The starting design is an antibody Fv modelled against the CRISPR-associated endoribonuclease Cas2 from Chloroflexota. Every structure and outcome here is computed, and none rests on a binding measurement.

Target sequence: MPYVVVAYDIPDDGRRLRVARALWGMIDRVQKSVFEGELEDPHLERLEERIRRLVRAGEDQVRIYLLCAACRRRIRSIGRSIPMEDPEVWIV

Starting design: VH: QVQLVQSGAEVKKPGASVKVSCKAFGYTSISRISHWVRQAPGQGLEWVGWIDLRNGDTNYAQKFQGRVTMTRDTSISTAYMELSRLRSDDTAVYYCARQALGDASLAIWGQGTMVTVSS VL: DIQMTQSPSSVSASVGDRVTIACRASESFDAEVNWYQQRPGKAPQLLIYADDERQSGVPSRFSGSGSGTDFTLTINSLQPEDFATYYCQQVYRERLTFGGGTKLEIK

Here is the predicted structure of the unmutated complex.
């Protein structure tokens, strides 16, 4: 099962909220604009399709990293490791 | 196909608690977010809250904060909603529903559990 | 929380009619609106998600549209099975809000 990391930089508040909403319920928010977790290939394909419809080329950037099992075990965290879960801070 | 099967109807007195279960049958990978929605007789739909079945995080509608507790048992694919300090206006059908992947729509619904609160 | 105002609260129509149901959000934040059908004595069923996407198995006579704060569900040629109650729903900050419902009755 793939482990994915989704990071985005989306200036528009509305589009950013919709992208965060698409990731909600699939994988965990670990930073303001970074989500990660295990995601089956059919669900990853569906997520990518959804994100493509939500973003505006030329303004938005979304990166999806696929990690192998060995690489995911080597992830290092520095500082606060508790996910940010306050939508008001993230969705303004 | 995914089915949600809820526990049977309950009759309770004011002040009591009720715990409704929602068991998933079939493959349930569409979303890990399980919602609860109630409907009083002749009334509209009212969102109660959700639970993340993977990590146990919850979010409750403000009206129910302090009276509702949602839990899950992933080993038997079951979500629970417990409502305490029942009053007559808690009489309703309580539905569980599973969120779709990629949006916040409620794609799969249980059959509903009638909870009646009367003296 | 965001409020959803749904109108009309009821409508009478004949088989073959076109009916439009409106839903308005109290604030504009690029809400995605979902629509449900509930037949008497049954659980609600998802009809339209993400404003205008039909759920699998939903006839093409159902369509959703809207933007900002104003959303509509249109049923193009009413069939006998379409007489039911319809609800809109949105999400804001991971919290859901339903409209008050629209009861569609046979004339």
């Amino acid at each position: 099962m793939p482990y994915v990391v989704v990071a985005y930089d989306i200036p528009d508040d509305g589009r950013r909220l919709r992208v965060a909403r698409a990731l909600w319920g699939m994988i965990d928010r670990v930073q303001k604009s970074v989500f990660e977790g295990e995601l089956e290939d059919p669900h990853l394909e569906r997520l990518e399709e959804r994100i493509r419809r939500l973003v505006r080329a030329g303004e938005d950037q979304v990166r999806i990293y696929l990690l192998c099992a060995a690489c995911r075990r080597r992830i290092r965290s520095i500082g606060r490791s508790i996910p940010m879960e306050d939508p008001e801070v993230w969705i303004v | 196909q995914v089915q949600l099967v809820q526990s049977g109807a309950e009759v309770k007195k004011p002040g009591a608690s009720v715990k409704v279960s929602c068991k998933a049958f079939g493959y349930t990978s569409i979303s890990r977010i399980s919602h609860w929605v109630r409907q009083a007789p002749g009334q509209g739909l009212e969102w109660v809250g959700w639970i993340d079945l993977r990590n146990g995080d919850t979010n409750y509608a403000q009206k129910f904060q302090g009276r509702v507790t949602m839990t899950r048992d992933t080993s038997i694919s079951t979500a629970y909603m417990e409502l305490s300090r029942l009053r007559s206006d808690d009489t309703a059908v309580y539905y569980c529903a599973r969120q779709a992947l990629g949006d916040a729509s409620l794609a799969i619904w249980g059959q509903g559990t009638m909870v009646t609160v009367s003296s | 929380d965001i409020q959803m105002t749904q109108s009309p609260s009821s409508v009478s129509a004949s088989v073959g009619d076109r009916v439009t149901i409106a839903c308005r959000a109290s604030e504009s934040f690029d809400a995605e609106v979902n629509w449900y059908q509930q037949r008497p004595g049954k659980a609600p069923q998802l009809l339209i998600y993400a404003d205008d996407e039909r759920q699998s198995g939903v006839p093409s006579r159902f369509s959703g549209s809207g933007s900002g704060t104003d959303f509509t569900l249109t049923i193009n040629s009413l069939q006998p099975e379409d007489f039911a109650t319809y609800y809109c729903q949105q999400v804001y900050r991971e919290r859901l809000t339903f409209g008050g419902g629209t009861k569609l009755e046979i004339k």

Antibody residues are marked HC (heavy chain) or LC (light chain), and unmarked residues belong to the target. Numbering runs sequentially along each chain.

The heavy chain gathers around a target loop. HC Ile33, HC Trp50 and HC Gln99 lie against Trp24, while HC Arg32 makes a backbone hydrogen bond with Gly25 and a salt bridge with Asp28. HC Leu101 rests on Met26, His43 and Arg46. The light chain meets arginines on the target's helices, pairing LC Glu32 with Arg21 and Arg50, and LC Asp51 with Arg18. Each mutant is built on, and compared with, the best design so far, called the incumbent.

The first mutant has aspartate in place of HC Ser29, in CDR-H1, and is predicted to be harmless but no improvement. The serine's backbone hydrogen bond to His43 gives way to packing and a salt bridge with Arg46, while LC Asp30 loses its backbone hydrogen bond to Arg18. Gains and losses may cancel, and the incumbent stays.

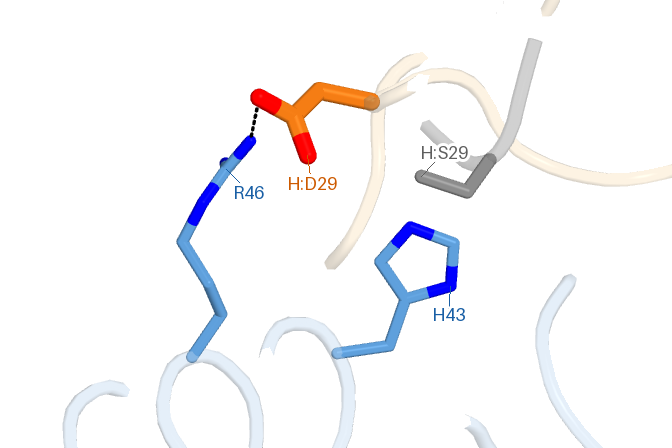
Aspartate in place of HC Ser29 near target His43 and Arg46, with the old binder laid onto the new pose, the old side chain gray, the new one orange and target residues blue. Each close-up shows one of several predicted models, with close polar atoms joined by dashes; some don't hold up in repeat predictions, and the text doesn't count them.

Glycine in place of HC Ser31, in CDR-H1, together with serine in place of LC Val91, in CDR-L3, is predicted to be very harmful. In the incumbent, HC Ser31 grazes Gly25 and LC Val91 leans on Arg21. The mutant cannot be placed reliably on the target. Glycine may loosen its loop, and serine offers less nonpolar surface than valine, but neither edit can be blamed alone.

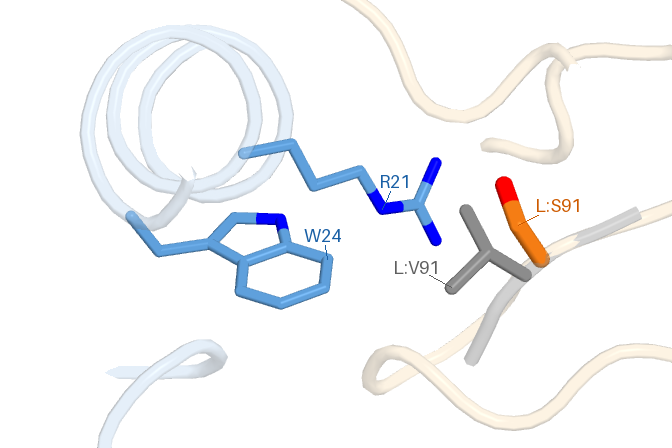
Serine in place of LC Val91, shown with target Arg21 and Trp24.

With asparagine in place of HC Asp57, in CDR-H2, the predicted effect is neutral. The aspartate has no stable contact, and the asparagine only brushes Pro83. Charge seems to matter little at this fringe position, and the edit is not kept.

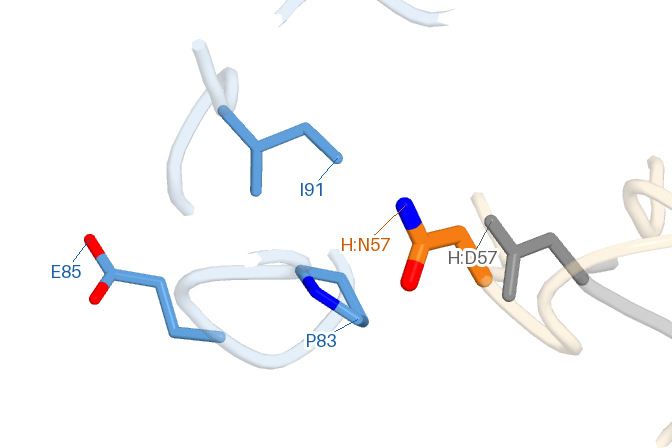
Asparagine in place of HC Asp57, with target Pro83, Glu85 and Ile91.

Tyrosine in place of HC Asn55, in the same loop, is predicted to be harmful. The asparagine just reaches Asp28, and the mutant yields no trustworthy pose to compare. A bulky ring may fit this turn poorly, though no contact confirms it.

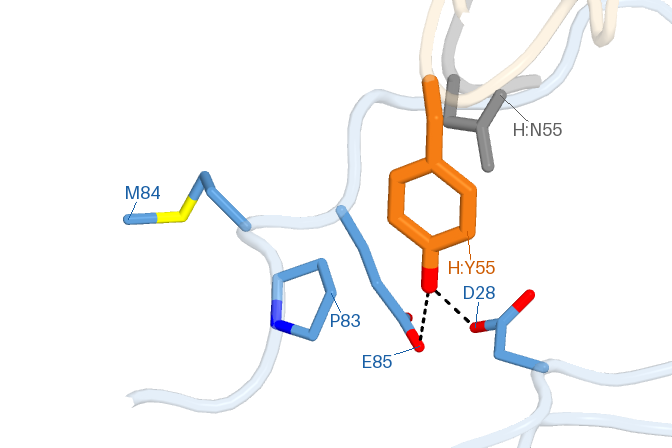
Tyrosine in place of HC Asn55, with target Asp28, Pro83, Met84 and Glu85.

In CDR-H3, leucine in place of HC Gln99 is harmful by prediction. The glutamine lies against Trp24, whereas with leucine the binding geometry becomes uncertain. A nonpolar side chain often suits an aromatic neighbour, but this site may need glutamine's polar tip or its longer reach. Glutamine stays.

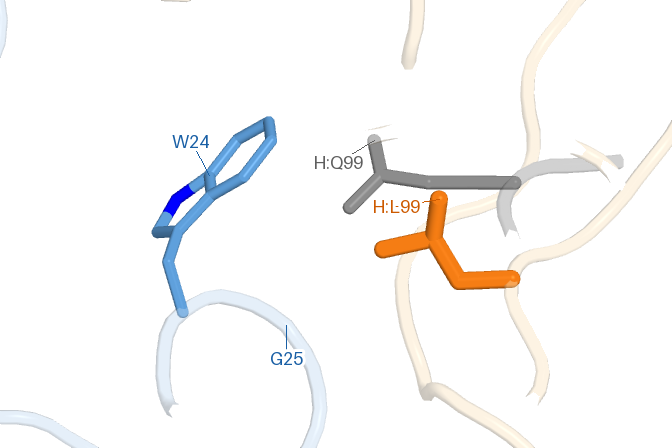
Leucine in place of HC Gln99, beside target Trp24 and Gly25.

A mutant with tyrosine in place of LC Asp30, in CDR-L1, is predicted to be harmless, without benefit. It removes a negative charge close to Asp12, adds packing against Asp13, and keeps both the Gly14 contact and the backbone hydrogen bond to Arg18. LC Val91 also gains contact with Trp24. These changes look favorable, so the contacts do not explain the flat result. The incumbent is unchanged.

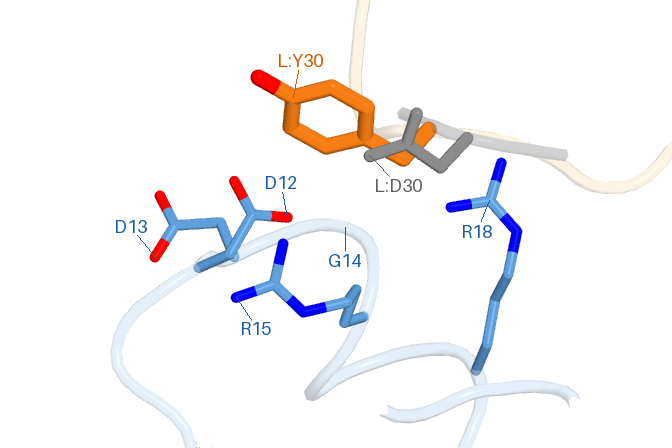
Tyrosine in place of LC Asp30, with target Asp12, Asp13, Gly14, Arg15 and Arg18.

Alanine in place of HC Gly102, in CDR-H3, is predicted to be helpful. The backbone hydrogen bond to Arg50 survives, and the residue now also nestles against that arginine. The added methyl group probably fills a little space, and it may steady the loop, since alanine allows fewer backbone shapes than glycine. This mutant becomes the incumbent.

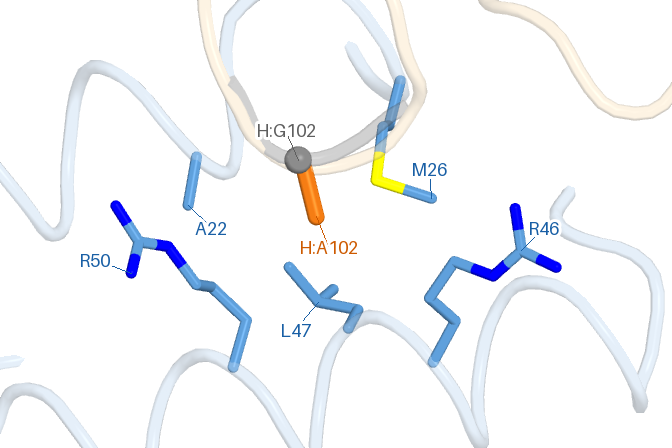
Alanine in place of HC Gly102, among target Ala22, Met26, Arg46, Leu47 and Arg50.

Combining alanine in place of HC Ser31 with tyrosine in place of LC Glu94, in CDR-L3, is predicted to be severely harmful. The serine rests on Gly25 in this incumbent, and the alanine holds no contact. The tyrosine keeps the glutamate's contact with Trp24 and adds Arg21, but the pose shifts. HC Ile33 leaves Gly25 and LC Glu32 loses a salt bridge that the incumbent makes with Arg18, although HC Asp52 escapes the like charge of Asp28. The disturbance seems to outweigh the gains, and either edit could cause it.

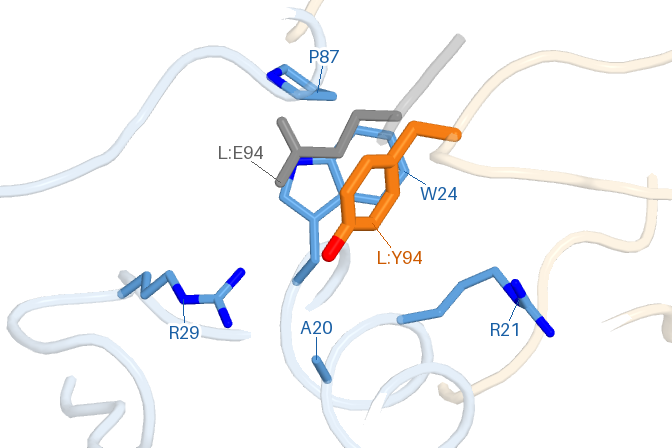
Tyrosine in place of LC Glu94, with target Ala20, Arg21, Trp24, Arg29 and Pro87.

Combining alanine in place of HC Ser34, in CDR-H1, with threonine in place of HC Asp103, in CDR-H3, is predicted to be helpful. HC position 34 has no stable target contact before or after. The aspartate only skims Ala22 and Arg50, whereas the threonine settles against Arg50. The pose shifts, and HC Ala102 gives up its backbone hydrogen bond to that arginine. Packing may be worth more here than a loosely placed charge, or the alanine may help from within the antibody. Both edits pass into the new incumbent.

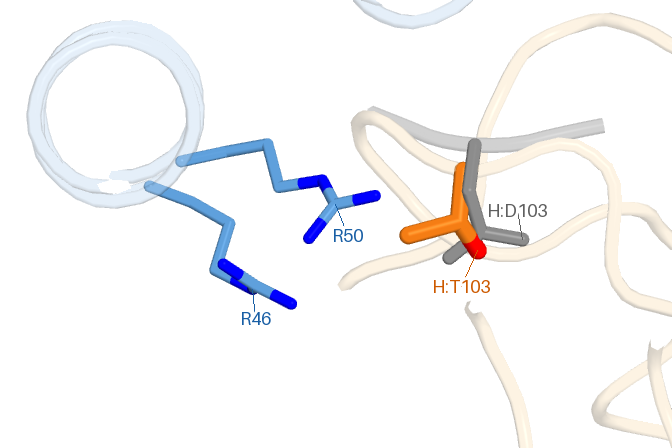
Threonine in place of HC Asp103, next to target Arg46 and Arg50.

Leucine in place of LC Arg54, in CDR-L2, makes no appreciable predicted difference. The pose moves, but neither side chain engages the target, which probably accounts for the indifference. The arginine is retained.

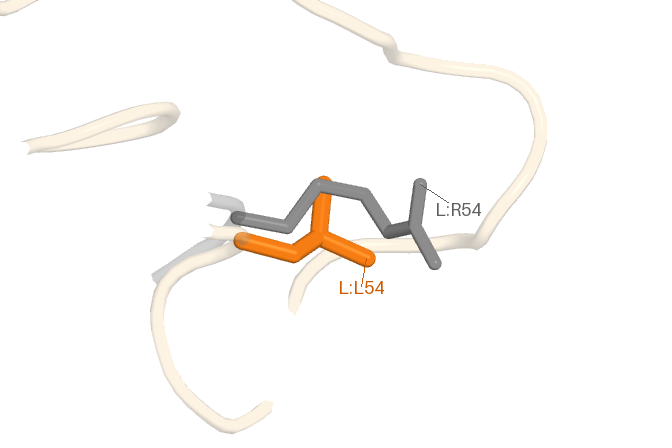
Leucine in place of LC Arg54, with no target residue near enough to draw.

For methionine in place of LC Glu94, the predicted effect is harmful. Both residues lie against Trp24. As the pose shifts, LC Val91 gains a backbone hydrogen bond to Arg21, while HC Ala104 loses its packing on that residue. Glutamate may suit this arginine-rich neighbourhood better than an uncharged side chain, which would also fit the mutant carrying tyrosine here. The edit is dropped.

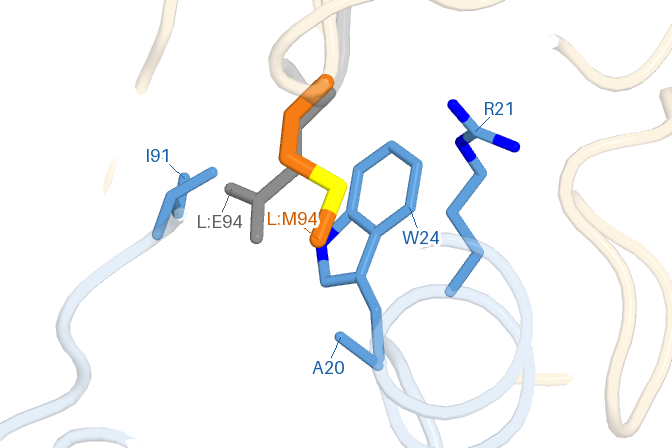
Methionine in place of LC Glu94, with target Ala20, Arg21, Trp24 and Ile91.

In CDR-L1, isoleucine in place of LC Ala31 is predicted to be helpful. Its own contact, a backbone hydrogen bond to Arg18, is unchanged, but the pose adjusts and neighbouring LC Asp30 gains a backbone hydrogen bond to Arg21. The benefit therefore looks indirect, perhaps arising from the branched side chain shaping the loop. This mutant takes over as incumbent.

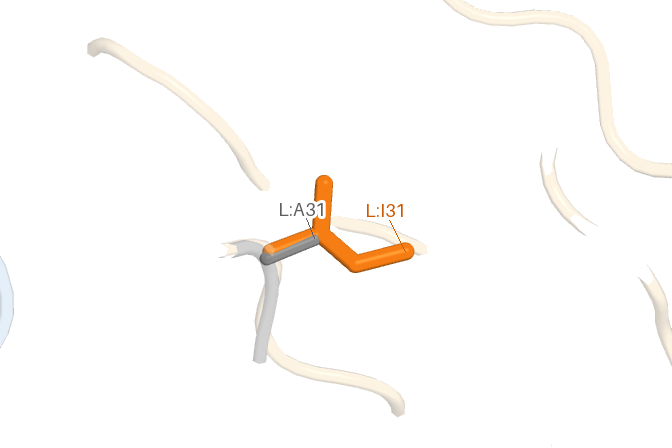
Isoleucine in place of LC Ala31, with no target residue within drawing range.

Glutamate in place of HC Leu101 and lysine in place of HC Ala104, both in CDR-H3, are together predicted to be highly harmful. In the incumbent, the leucine covers Met26 and His43, and the alanine sits against Arg21 and Trp24. No dependable pose emerges for the mutant. Burying charges is costly and lysine could repel Arg21, so either edit is a plausible cause.

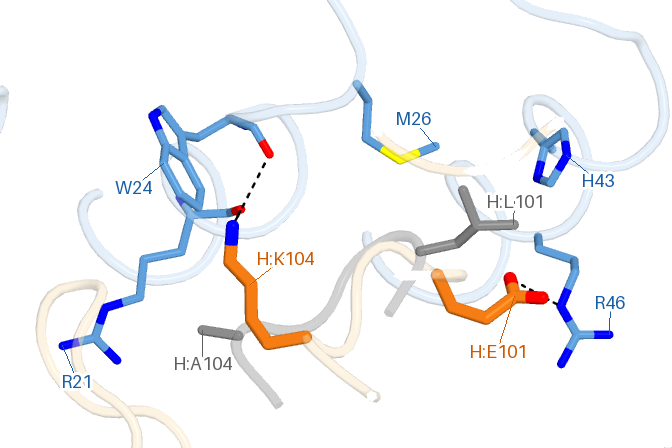
Glutamate in place of HC Leu101 and lysine in place of HC Ala104, with target Arg21, Trp24, Met26, His43 and Arg46.

Another mutant pairs tyrosine in place of HC Leu101 with asparagine in place of LC Asp51, in CDR-L2, and is predicted to be very harmful. The tyrosine preserves the packing on Met26 and His43 and adds a hydrogen bond to His43. The asparagine forfeits the salt bridge with Arg18 and finds no other steady partner. That broken charge pair is the likelier cause, though the larger ring is not tested alone. Neither edit is kept.

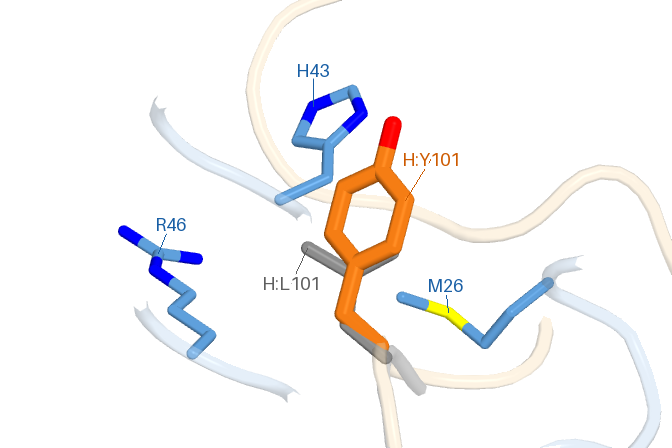
Tyrosine in place of HC Leu101, with target Met26, His43 and Arg46.

Asparagine in place of HC Asp57, now made on the current incumbent, is again predicted to be harmless, with no gain. Neither residue holds the target steadily, and a new contact between LC Arg93 and Val89 brings no evident advantage. The aspartate stays.

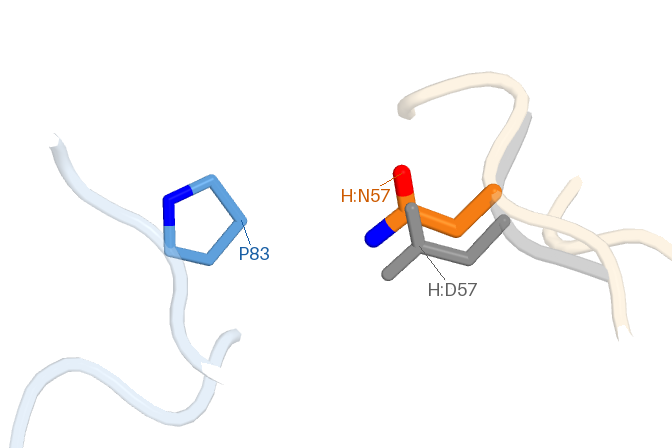
Asparagine in place of HC Asp57, shown with target Pro83.

Threonine in place of HC Ile30, in CDR-H1, is predicted to be neutral. Both side chains make only glancing contact with His43, probably too little for their differences to matter, and the incumbent stands.

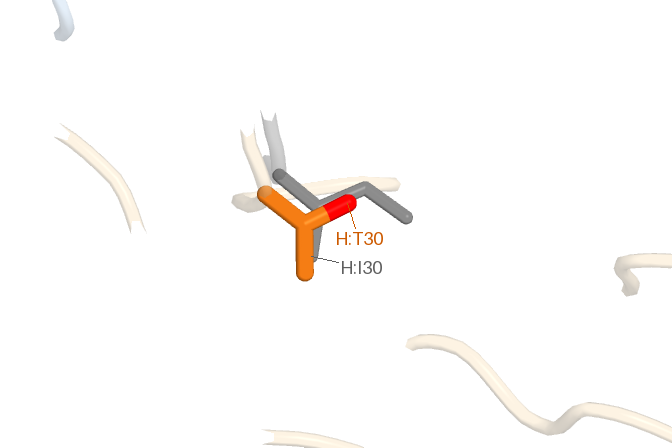
Threonine in place of HC Ile30, with no target residue close enough to be shown.

The best design overall carries alanine in place of HC Ser34, alanine in place of HC Gly102, threonine in place of HC Asp103 and isoleucine in place of LC Ala31. It is predicted to be far better than the start, and its interface is modelled with confidence.

Final design: VH: QVQLVQSGAEVKKPGASVKVSCKAFGYTSISRIAHWVRQAPGQGLEWVGWIDLRNGDTNYAQKFQGRVTMTRDTSISTAYMELSRLRSDDTAVYYCARQALATASLAIWGQGTMVTVSS VL: DIQMTQSPSSVSASVGDRVTIACRASESFDIEVNWYQQRPGKAPQLLIYADDERQSGVPSRFSGSGSGTDFTLTINSLQPEDFATYYCQQVYRERLTFGGGTKLEIK

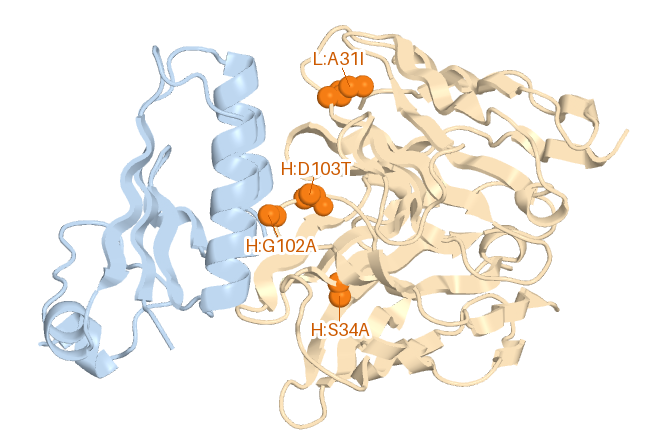
The whole final complex, with the target pale blue, the binder pale orange and side chains that differ from the start as orange spheres.

Against this target, the predictions favor a binder that closely surrounds Trp24, Gly25 and Met26. HC Ser31, HC Ile33, HC Trp50 and LC Glu94 supply packing there, while HC Arg32 and HC Gln99 also offer polar groups to the loop's backbone. In CDR-H3, the favored side chains are uncharged and modest in size: leucine at HC position 101 against Met26 and His43, alanine at 102 against Leu47 and Arg50, and alanine at 104 against Arg21 and Trp24. LC Val91 adds nonpolar contact with Arg21, and isoleucine at LC position 31 appears to support its loop's backbone hydrogen bonds.

Around this core, the predictions favor complementary charges. LC Glu32 pairs with Arg21 and Arg50, LC Asp51 with Arg18, and LC Glu53 with Arg53, while HC Arg32 and HC Arg54 meet Asp28 and Glu38 respectively. The predictions argue against leucine at HC position 99, tyrosine at HC position 55 and methionine at LC position 94. On the evidence of paired edits only, they also discourage adding charge at HC positions 101 and 104, neutralizing LC Asp51, and shrinking HC Ser31 or LC Val91.